The starting design is a 75-residue helical minibinder that lies against a largely hydrophobic face of the E chain of bacterial methylaspartate mutase.

Target: MQEECDLLPSTIDAYTRLNRYEEAAVGIQKSIEAGTSKLNGLPVVNHGVAACRRMTEALEKPIQVRHGTPDARLLAEIAMASGFTSYEGGGISYNIPYAKRVTLEKSIRDWQYCDRLMGMYEEHGIRINREPFGPLTGTLIPPFMSHAVAIIEGLLALEQGVKSITVGYGQVGCLTQDIAAIQSLRELSHEYFQNYGFDDYELSTVFHQWMGGFPEDESKAFAVISWGRGGRRDVRRH

Starting binder: NKTKIFILATIILLFFKIYALGGNDEEKQKLIDEIKSYDFSDEELEEAFKLVFGPNGFSDDEIDFLMFIFYDYLD

Predicted structure:
Amino acid sequence: MQEECDLLPSTIDAYTRLNRYEEAAVGIQKSIEAGTSKLNGLPVVNHGVAACRRMTEALEKPIQVRHGTPDARLLAEIAMASGFTSYEGGGISYNIPYAKRVTLEKSIRDWQYCDRLMGMYEEHGIRINREPFGPLTGTLIPPFMSHAVAIIEGLLALEQGVKSITVGYGQVGCLTQDIAAIQSLRELSHEYFQNYGFDDYELSTVFHQWMGGFPEDESKAFAVISWGRGGRRDVRRH
Amino acid sequence: NKTKIFILATIILLFFKIYALGGNDEEKQKLIDEIKSYDFSDEELEEAFKLVFGPNGFSDDEIDFLMFIFYDYLD
């Protein structure tokens, strides 16, 4: 995977990503007792603003919250106040593969809160970059629909006042095809954002490692339904 | 306010994923029930379909066909 990154990704603790803050606290305590980490990422909510700010102020590059969270509202509040300037996730792209117990509407509305908060930072001169979690949806969504997920989540963020969007594309491993695909995603993102009335924003693109094969027979079934069997003319006659 | 359109587009995307991939009957029915809970116009539905399928190169005619499939599935 080729990736050019102007920011530092920060993996958030798994319990924190599931809104299980008491369990994250137990993991912190066990880490202290063991003298080694018993967590697989940063428990940002449990550390709080002051501790996380000391970390972000010590770093030379912008730092990104990764990955998505079903209900990201508290994490977003703590992270933005702590000096993180990029947030990866989204109400669609994270919900589909991981958040089975949260409805799409709730997930989208909780992320609208997060994006509104980031839009408020923008209004005060602090630009927050938002990156939809689109490339990871390739596990449950055919790869050719990933552009739609990225664009829809970008529009949701722009609607709330976010002005810095990063859209990603899953690499297939052929450089020429990968470059053409990311350029197409950039052009389509501009087209759709502008069609919805947004013309004051920054758009960045990134490559993501291919997240795994969409099962071959599922891809074929989806293509048959999406393209129709035989010509559309024949279908319309029926 | 375009939030309704974005929610509809997301549901349509999941509907065709579940429908195409043979999801179990409970998943299909929950998606149908959620779709039917929205009071949407034909124009709102068409806009949502274009948002899902337009970025992937589906033409207006192809999108109209997918809308017919969608309505036929809903009964």

Every structure and outcome here comes from computer prediction, and none has been confirmed by experiment.

The binder's first helix lays Phe6, Ile7, Thr10, Leu13 and Leu14 across the target's nonpolar side chains, while its Thr3 hydrogen-bonds to target Gln112 and Glu159. Binder Leu51 and Pro55, in and just after the third helix, rest near target Tyr192. Each variant is made from the best design so far, the incumbent, and judged against it.

How does Leu14Phe/Lys50Arg/Phe58Tyr/Tyr71Glu compare with the starting design in affinity? Leu14 touches target Ile96 and Leu104, Lys50 grazes target Tyr192, Phe58 leans on target Phe144, and Tyr71 has no lasting contact.

Result: It is predicted to bind better and becomes the incumbent. Phe14 meets target Leu104 and Leu136, and binder Glu34 gains a hydrogen bond to the Leu104 backbone. The other mutated positions keep their roles, and no one mutation can take the credit.

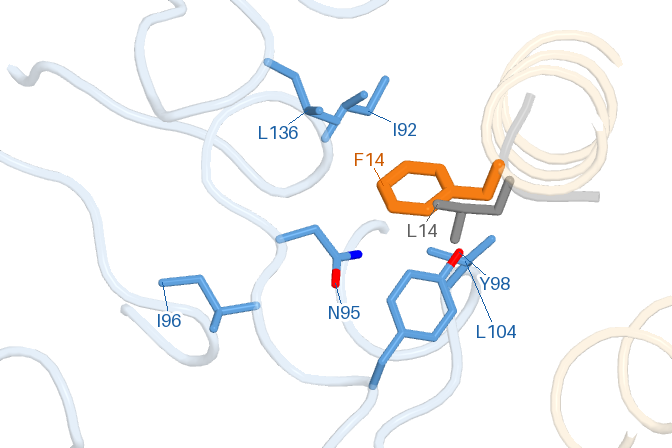
Leu14Phe near target Ile96, Leu104 and Leu136, with the old side chain gray, the new one orange and target residues blue. Here and below, any dashes link polar atoms that lie close in one sampled model; only those that persist from model to model count as bonds in the text.

Would Phe6Met/Lys17Trp/Lys30Trp disrupt binding? Phe6 sits among target Leu155, Leu156, Glu159 and Tyr196, Lys17 touches target Met145, and Lys30 brushes target Tyr98.

Result: Yes, predicted binding is severely disrupted. No reliable placement emerges, so there are no new contacts to read. Losing the ring at 6 may matter, as may either bulky tryptophan.

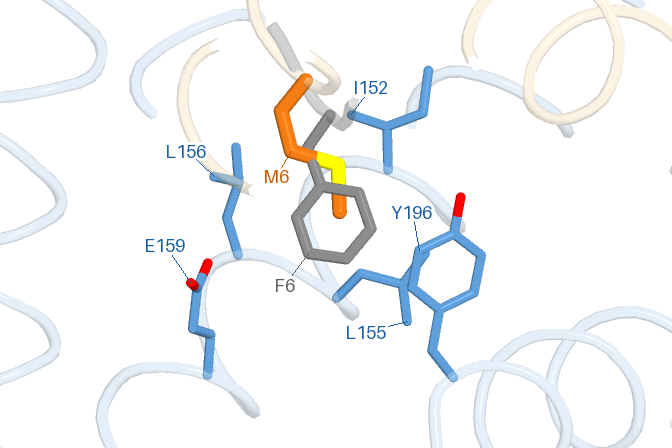
Phe6Met beside target Leu155, Leu156, Glu159 and Tyr196.

True or false: Leu51Ala/Glu62Asp makes a weaker binder. Leu51 nestles against target Ile152, Leu155, Tyr192 and Tyr196, while Glu62, in the fourth helix, has no regular partner.

Result: True, it is predicted to be far weaker, and the model cannot dock it with confidence. The likelier cause is alanine, too short to fill leucine's hydrophobic site.

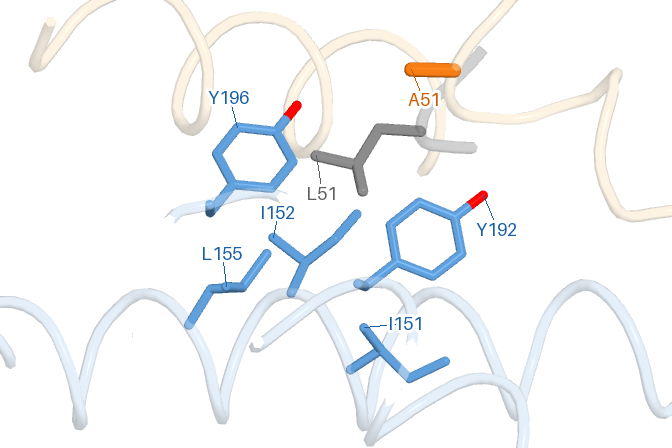
Leu51Ala among target Ile152, Leu155, Tyr192 and Tyr196.

Where does Ile11Val/Phe16Leu/Tyr19Glu/Leu21Met stand against the incumbent? All lie in the first helix, where Ile11 skims target Leu104 and the rest make no consistent contact.

Result: Its predicted affinity falls short. The binder adopts a different pose, with Leu16 against target Ile96, Ile141 and Met145 and the other new residues unengaged. Positions with little target contact may still influence how the helix sits.

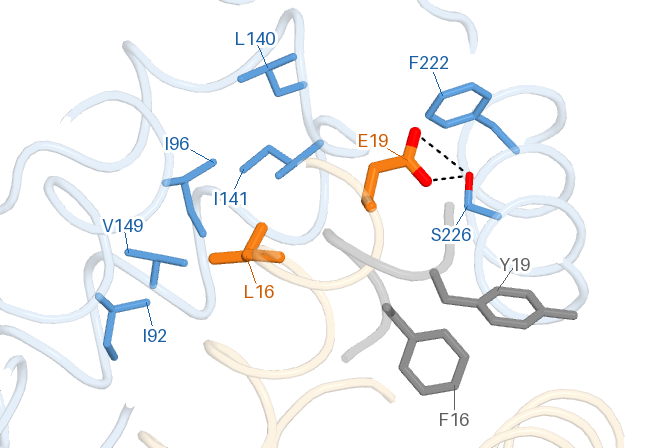
Phe16Leu and Tyr19Glu with target Ile96, Ile141 and Phe222, the old binder laid onto the new pose.

Would Phe14Tyr/Tyr19Ile harm binding? Phe14 lies against target Leu104 and Leu136, and Tyr19 has no settled contact.

Result: Yes, modelled binding suffers. Tyr14 keeps Leu104 and hydrogen-bonds to the backbone of target Ile92, while Ile19 stays free. Perhaps that bond does not repay the cost of taking a hydroxyl out of water into greasy surroundings.

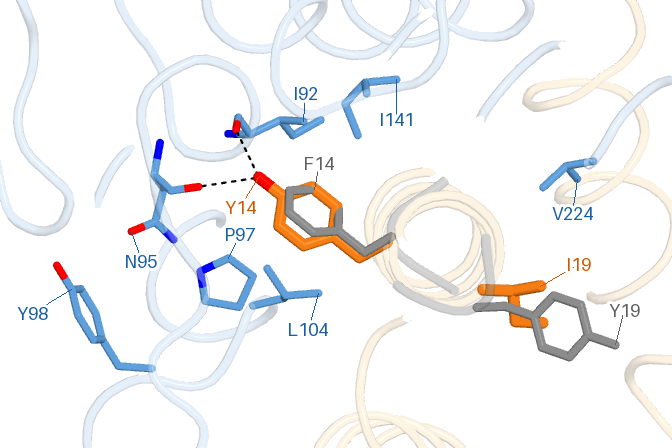
Phe14Tyr and Tyr19Ile with target Ile92, Asn95 and Leu104.

True or false: Lys2His/Leu21Ala/Asn56Ile/Phe68Ala weakens binding. Lys2 touches target Tyr196 and bonds through its backbone to target Glu159. Asn56, in a loop, hydrogen-bonds to the backbone of target Phe144, while Leu21 and Phe68 lack steady partners.

Result: True, it is predicted to be weaker. His2 adds a bond to Glu159, and Ala21 meets target Asp217. Ile56 still touches Phe144, but its nonpolar side chain cannot make asparagine's hydrogen bond, a plausible source of the loss.

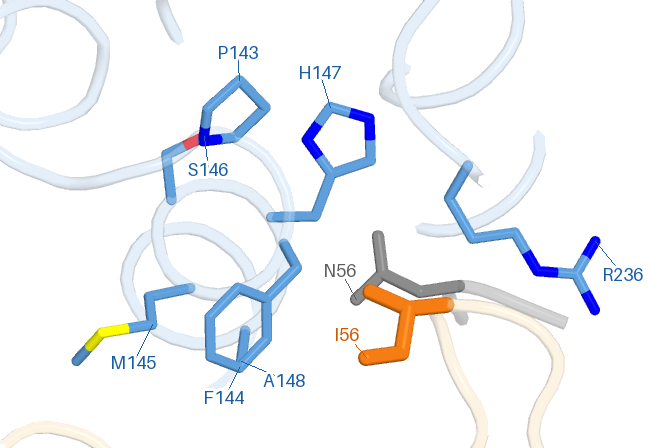
Asn56Ile beside target Pro143, Phe144 and Met145.

How does Lys2His/Lys17Met/Leu66Asn compare with the incumbent? Lys2 engages target Glu159 and Tyr196, Lys17 touches target Met145, and Leu66 has no stable contact.

Result: It outperforms the incumbent in predicted affinity and replaces it. His2 preserves the old contacts, and Asn66 makes none. Met17 settles against target Ile96, Ile141 and Pro142, a nonpolar patch that probably suits an uncharged, flexible chain better than lysine.

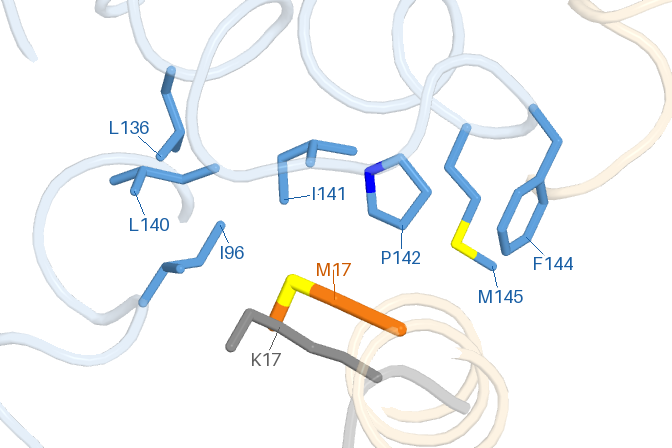
Lys17Met near target Ile96, Ile141, Pro142 and Met145.

Would Phe14Leu/Leu31Val/Tyr38Trp disrupt binding? Phe14 now reaches target Ile92, Asn95, Ile96 and Leu104. Leu31 grazes that same leucine, and Tyr38 hydrogen-bonds to target Glu105.

Result: Yes, the predicted loss is large. Leu14 retains only Leu104, Val31 falls out of reach, and Trp38 touches Glu105 without bonding to it. Thinner packing and the missing hydroxyl could both contribute.

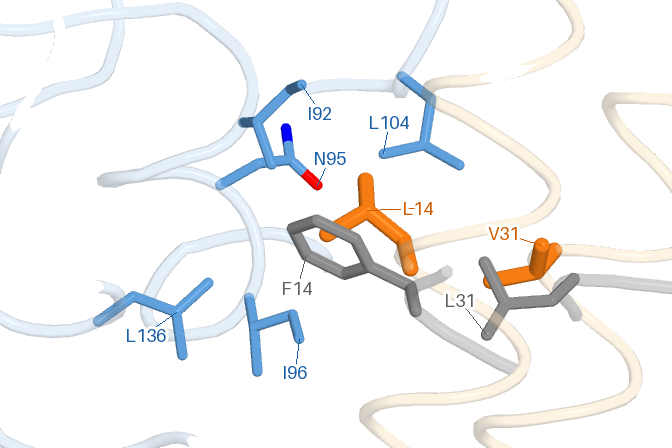
Phe14Leu and Leu31Val around target Ile92, Ile96 and Leu104.

True or false: Asn1Arg/Phe6Leu/Phe16Ile/Glu27Asp lowers affinity. Asn1 and Glu27 only brush target Glu159 and Lys100, respectively. Phe16 touches target Met145, and Phe6 fills its site by target Leu155, Leu156 and Tyr196.

Result: True, computed affinity drops sharply. The pose changes, carrying Leu6 over to target Leu104 and Glu105. Arg1 is unengaged, Ile16 touches target Ile141 and Met145, and Asp27 forms a salt bridge with Lys100. The move suggests that Phe6 helps hold the helix in place.

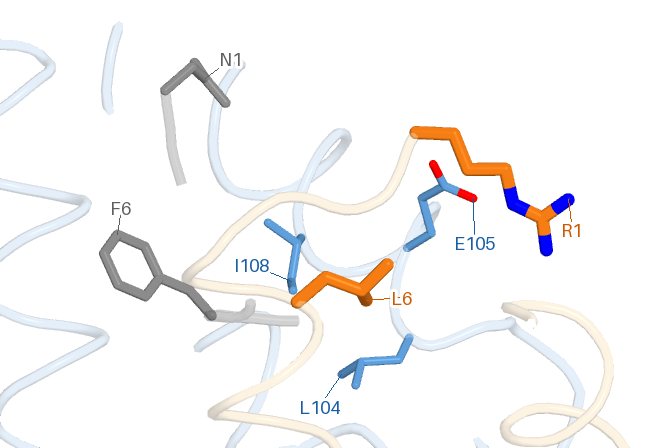
Phe6Leu and Asn1Arg with target Leu104, Glu105 and Ile108, the old binder laid onto the new pose.

How does Phe14Val/Val52Ile/Pro55Val measure up? Phe14 covers the target's Ile92, Ile96 and Leu104 patch, Val52 skims target Met145 and Ala148, and Pro55 fits against target His147, Ala148, Ile151 and Tyr192.

Result: It trails the incumbent in predicted affinity. Val14 keeps Ile96 and Leu104, and Ile52 stays marginal. Val55 gains a backbone hydrogen bond to Tyr192 but leaves His147, and binder Leu51 loses target Tyr196. Proline's rigid ring may help shape this loop.

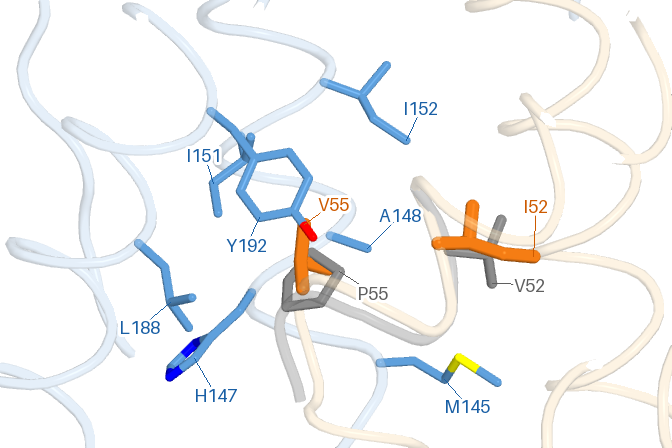
Pro55Val and Val52Ile near target His147, Ala148, Ile151 and Tyr192.

Would Asn1Ser/Arg50Gln/Tyr58Phe impair binding? Asn1 and Arg50 make glancing contact with target Glu159 and Tyr192, respectively, and Tyr58 rests on target Phe144.

Result: Yes, predicted binding is greatly impaired, with no trustworthy docking. The contacts do not explain this, particularly since the starting design also had Phe58.

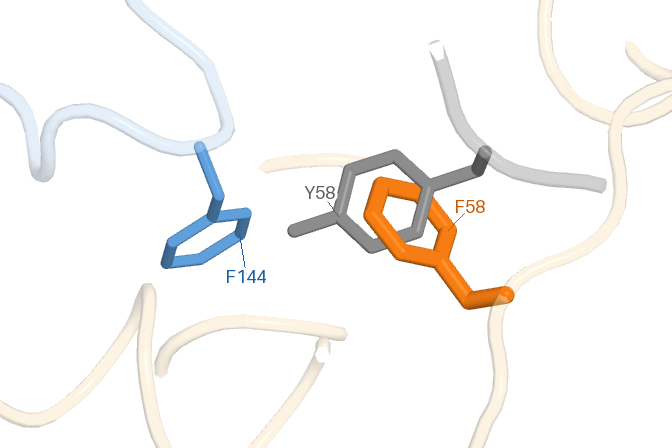
Tyr58Phe beside target Phe144, the variant laid onto the earlier design's pose.

True or false: Phe14Met/Ala20Ser/Arg50Ala/Leu51Val makes a weaker binder. Phe14 spans target Ile92, Asn95, Ile96 and Leu104, and Ala20 touches target Phe144. Arg50 grazes target Tyr192, while Leu51 presses on it and on Tyr196.

Result: True, it is predicted to be much weaker. Met14 keeps Ile96 and Leu104, Ser20 leaves Phe144, and Ala50 loses touch. Val51 retains both tyrosines and adds target Ile152 and a backbone bond to Tyr192, yet binder Tyr38 loses its bond to target Glu105. Several small losses may add up.

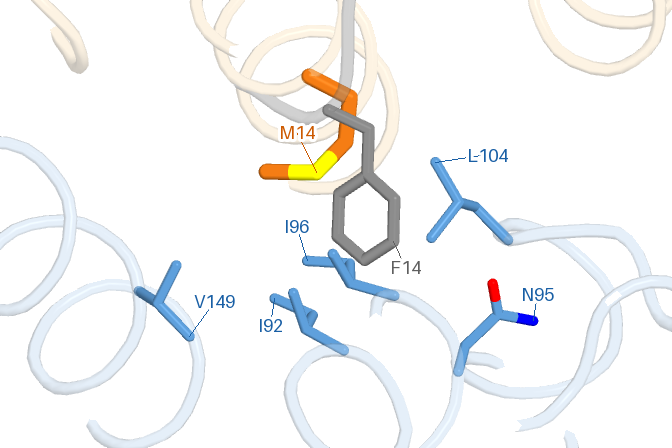
Phe14Met among target Ile92, Asn95, Ile96 and Leu104.

How does Phe6Trp/Ile7Thr/Leu31Val fare against the incumbent? Phe6 occupies the site by target Leu155, Leu156 and Tyr196, Ile7 lies on target Glu105 and Ile108, and Leu31 just reaches target Leu104.

Result: Its modelled affinity falls far short. Trp6 extends to target Phe198, Thr7 keeps its neighbours, and Val31 loses contact. The pose shifts, breaking hydrogen bonds from binder His2 and Thr3 to target Glu159 and from Tyr38 to Glu105. The larger ring may be levering the helix out of position.

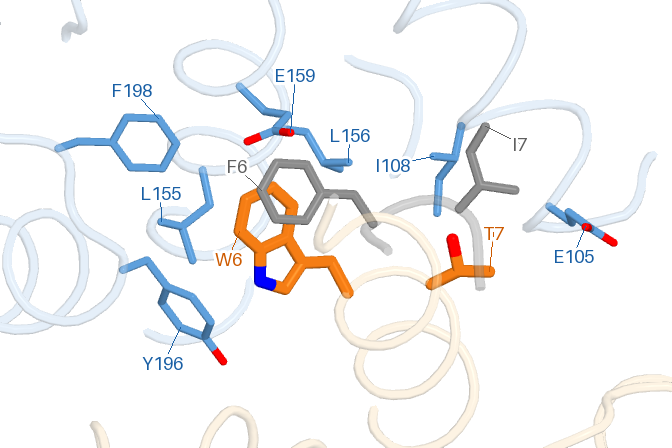
Phe6Trp and Ile7Thr with target Ile108, Leu156, Tyr196 and Phe198.

Would Thr10Ala/Phe65Glu disrupt binding? Thr10 sits against target Ile92, Leu104 and Ile108, while Phe65, in the fourth helix, has no persistent contact.

Result: No, predicted binding is enhanced, and this is the new incumbent. Ala10 touches only Ile92, and Glu65 stays clear. Alanine favors helices and removes a hydroxyl from a hydrophobic spot, which may outweigh the lost packing, though Glu65 could also contribute.

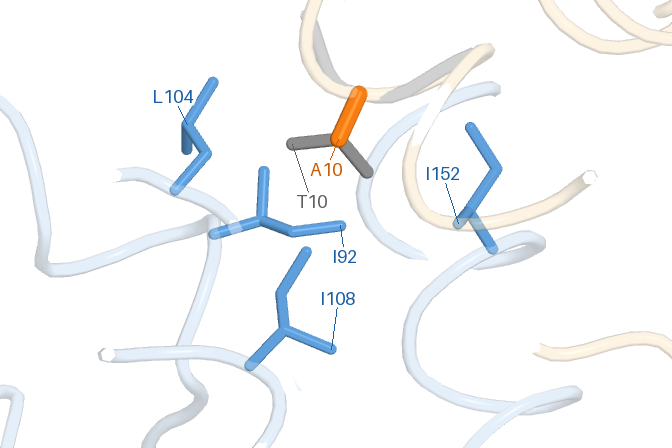
Thr10Ala near target Ile92, Leu104 and Ile108.

True or false: Phe14Val/Asp25Glu/Lys30Phe weakens binding. Phe14 contacts target Ile92, Asn95, Ile96 and Leu104, while Asp25 and Lys30, in the second helix, have no steady partners.

Result: False, it is predicted to bind more strongly and takes over as incumbent. Val14 keeps Ile96 and Leu104, Glu25 stays free, and Phe30 lands on target Val102 and Thr103. That added surface may explain the gain. Val14 also appeared in a losing variant, so its effect probably depends on the accompanying residues.

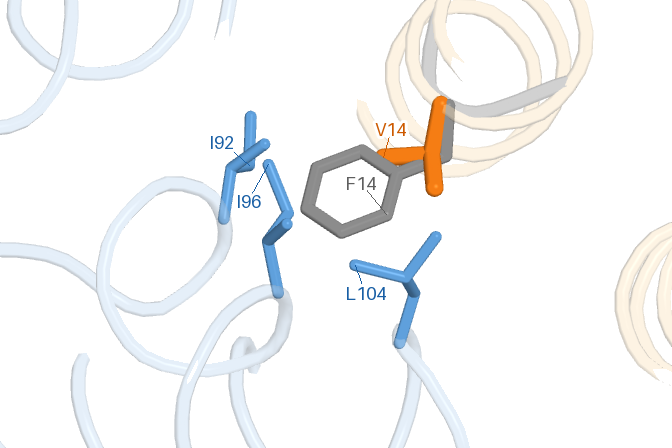
Phe14Val beside target Ile92, Ile96 and Leu104, the old binder laid onto the new pose.

How does Gly22Trp/Pro55Leu/Phe68Tyr compare in affinity? Pro55 sits against target His147, Ala148, Ile151 and Tyr192, and neither Gly22 nor Phe68 has a lasting contact.

Result: It is predicted to fall short. Trp22 brushes target Leu136, and Tyr68 stays free. Leu55 gains target Ile152 and a backbone bond to Tyr192 but leaves His147. The pose shifts and binder Asn56 loses its bond to target Phe144, again suggesting that proline sets the loop's shape.

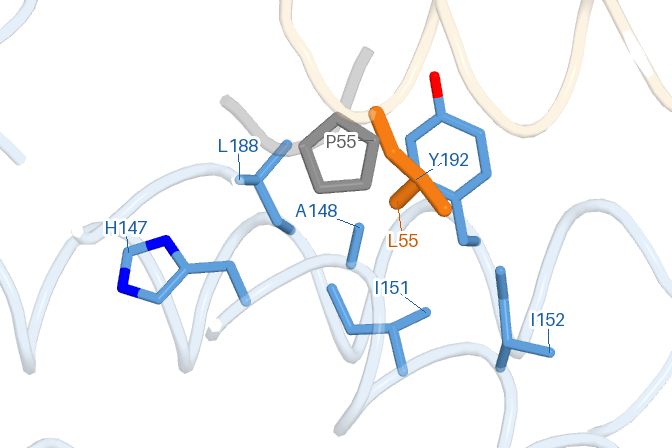
Pro55Leu among target His147, Ala148, Ile151, Ile152 and Tyr192.

The best design is therefore the Phe14Val/Asp25Glu/Lys30Phe variant, which also carries Lys2His, Thr10Ala, Lys17Met, Lys50Arg, Phe58Tyr, Phe65Glu, Leu66Asn and Tyr71Glu. Its interface is modelled with confidence, and it is predicted to bind far better than the start.

Final binder: NHTKIFILAAIILVFFMIYALGGNEEEKQFLIDEIKSYDFSDEELEEAFRLVFGPNGYSDDEIDENMFIFEDYLD

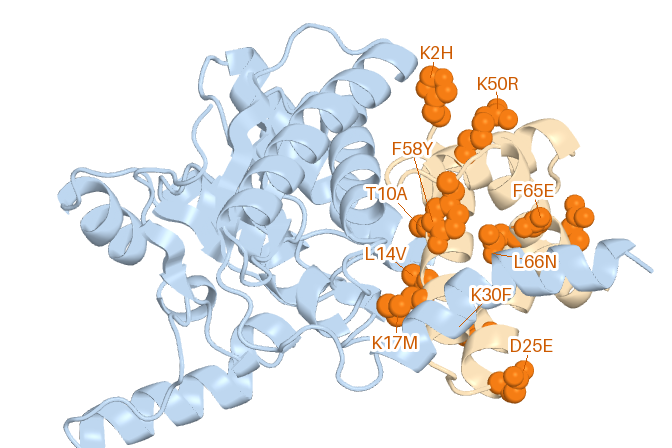
The whole final complex, with the target pale blue, the binder pale orange and side chains that differ from the start as orange spheres.

What does this target want? Since the mutations came in groups, each preference is an inference. The predictions favor a well-fitted hydrophobic core: binder Phe6 against target Leu155, Leu156 and Tyr196, and binder Leu51 against target Ile152, Leu155 and Tyr192. Along the first helix they favor a small alanine at 10, a nonpolar valine or phenylalanine at 14 depending on context, and methionine at 17 by target Ile96 and Ile141. Binder Phe30 extends the interface to target Val102 and Thr103, and Pro55 suits the loop by target His147.

Around that core, the predictions favor keeping hydrogen bonds from binder His2 and Thr3 to target Glu159, Tyr38 to target Glu105, and Asn56 to the target's Phe144 backbone. They argue against resizing positions 6 and 51, putting a hydroxyl at 14, replacing Pro55, or accepting a new contact that dislodges existing ones.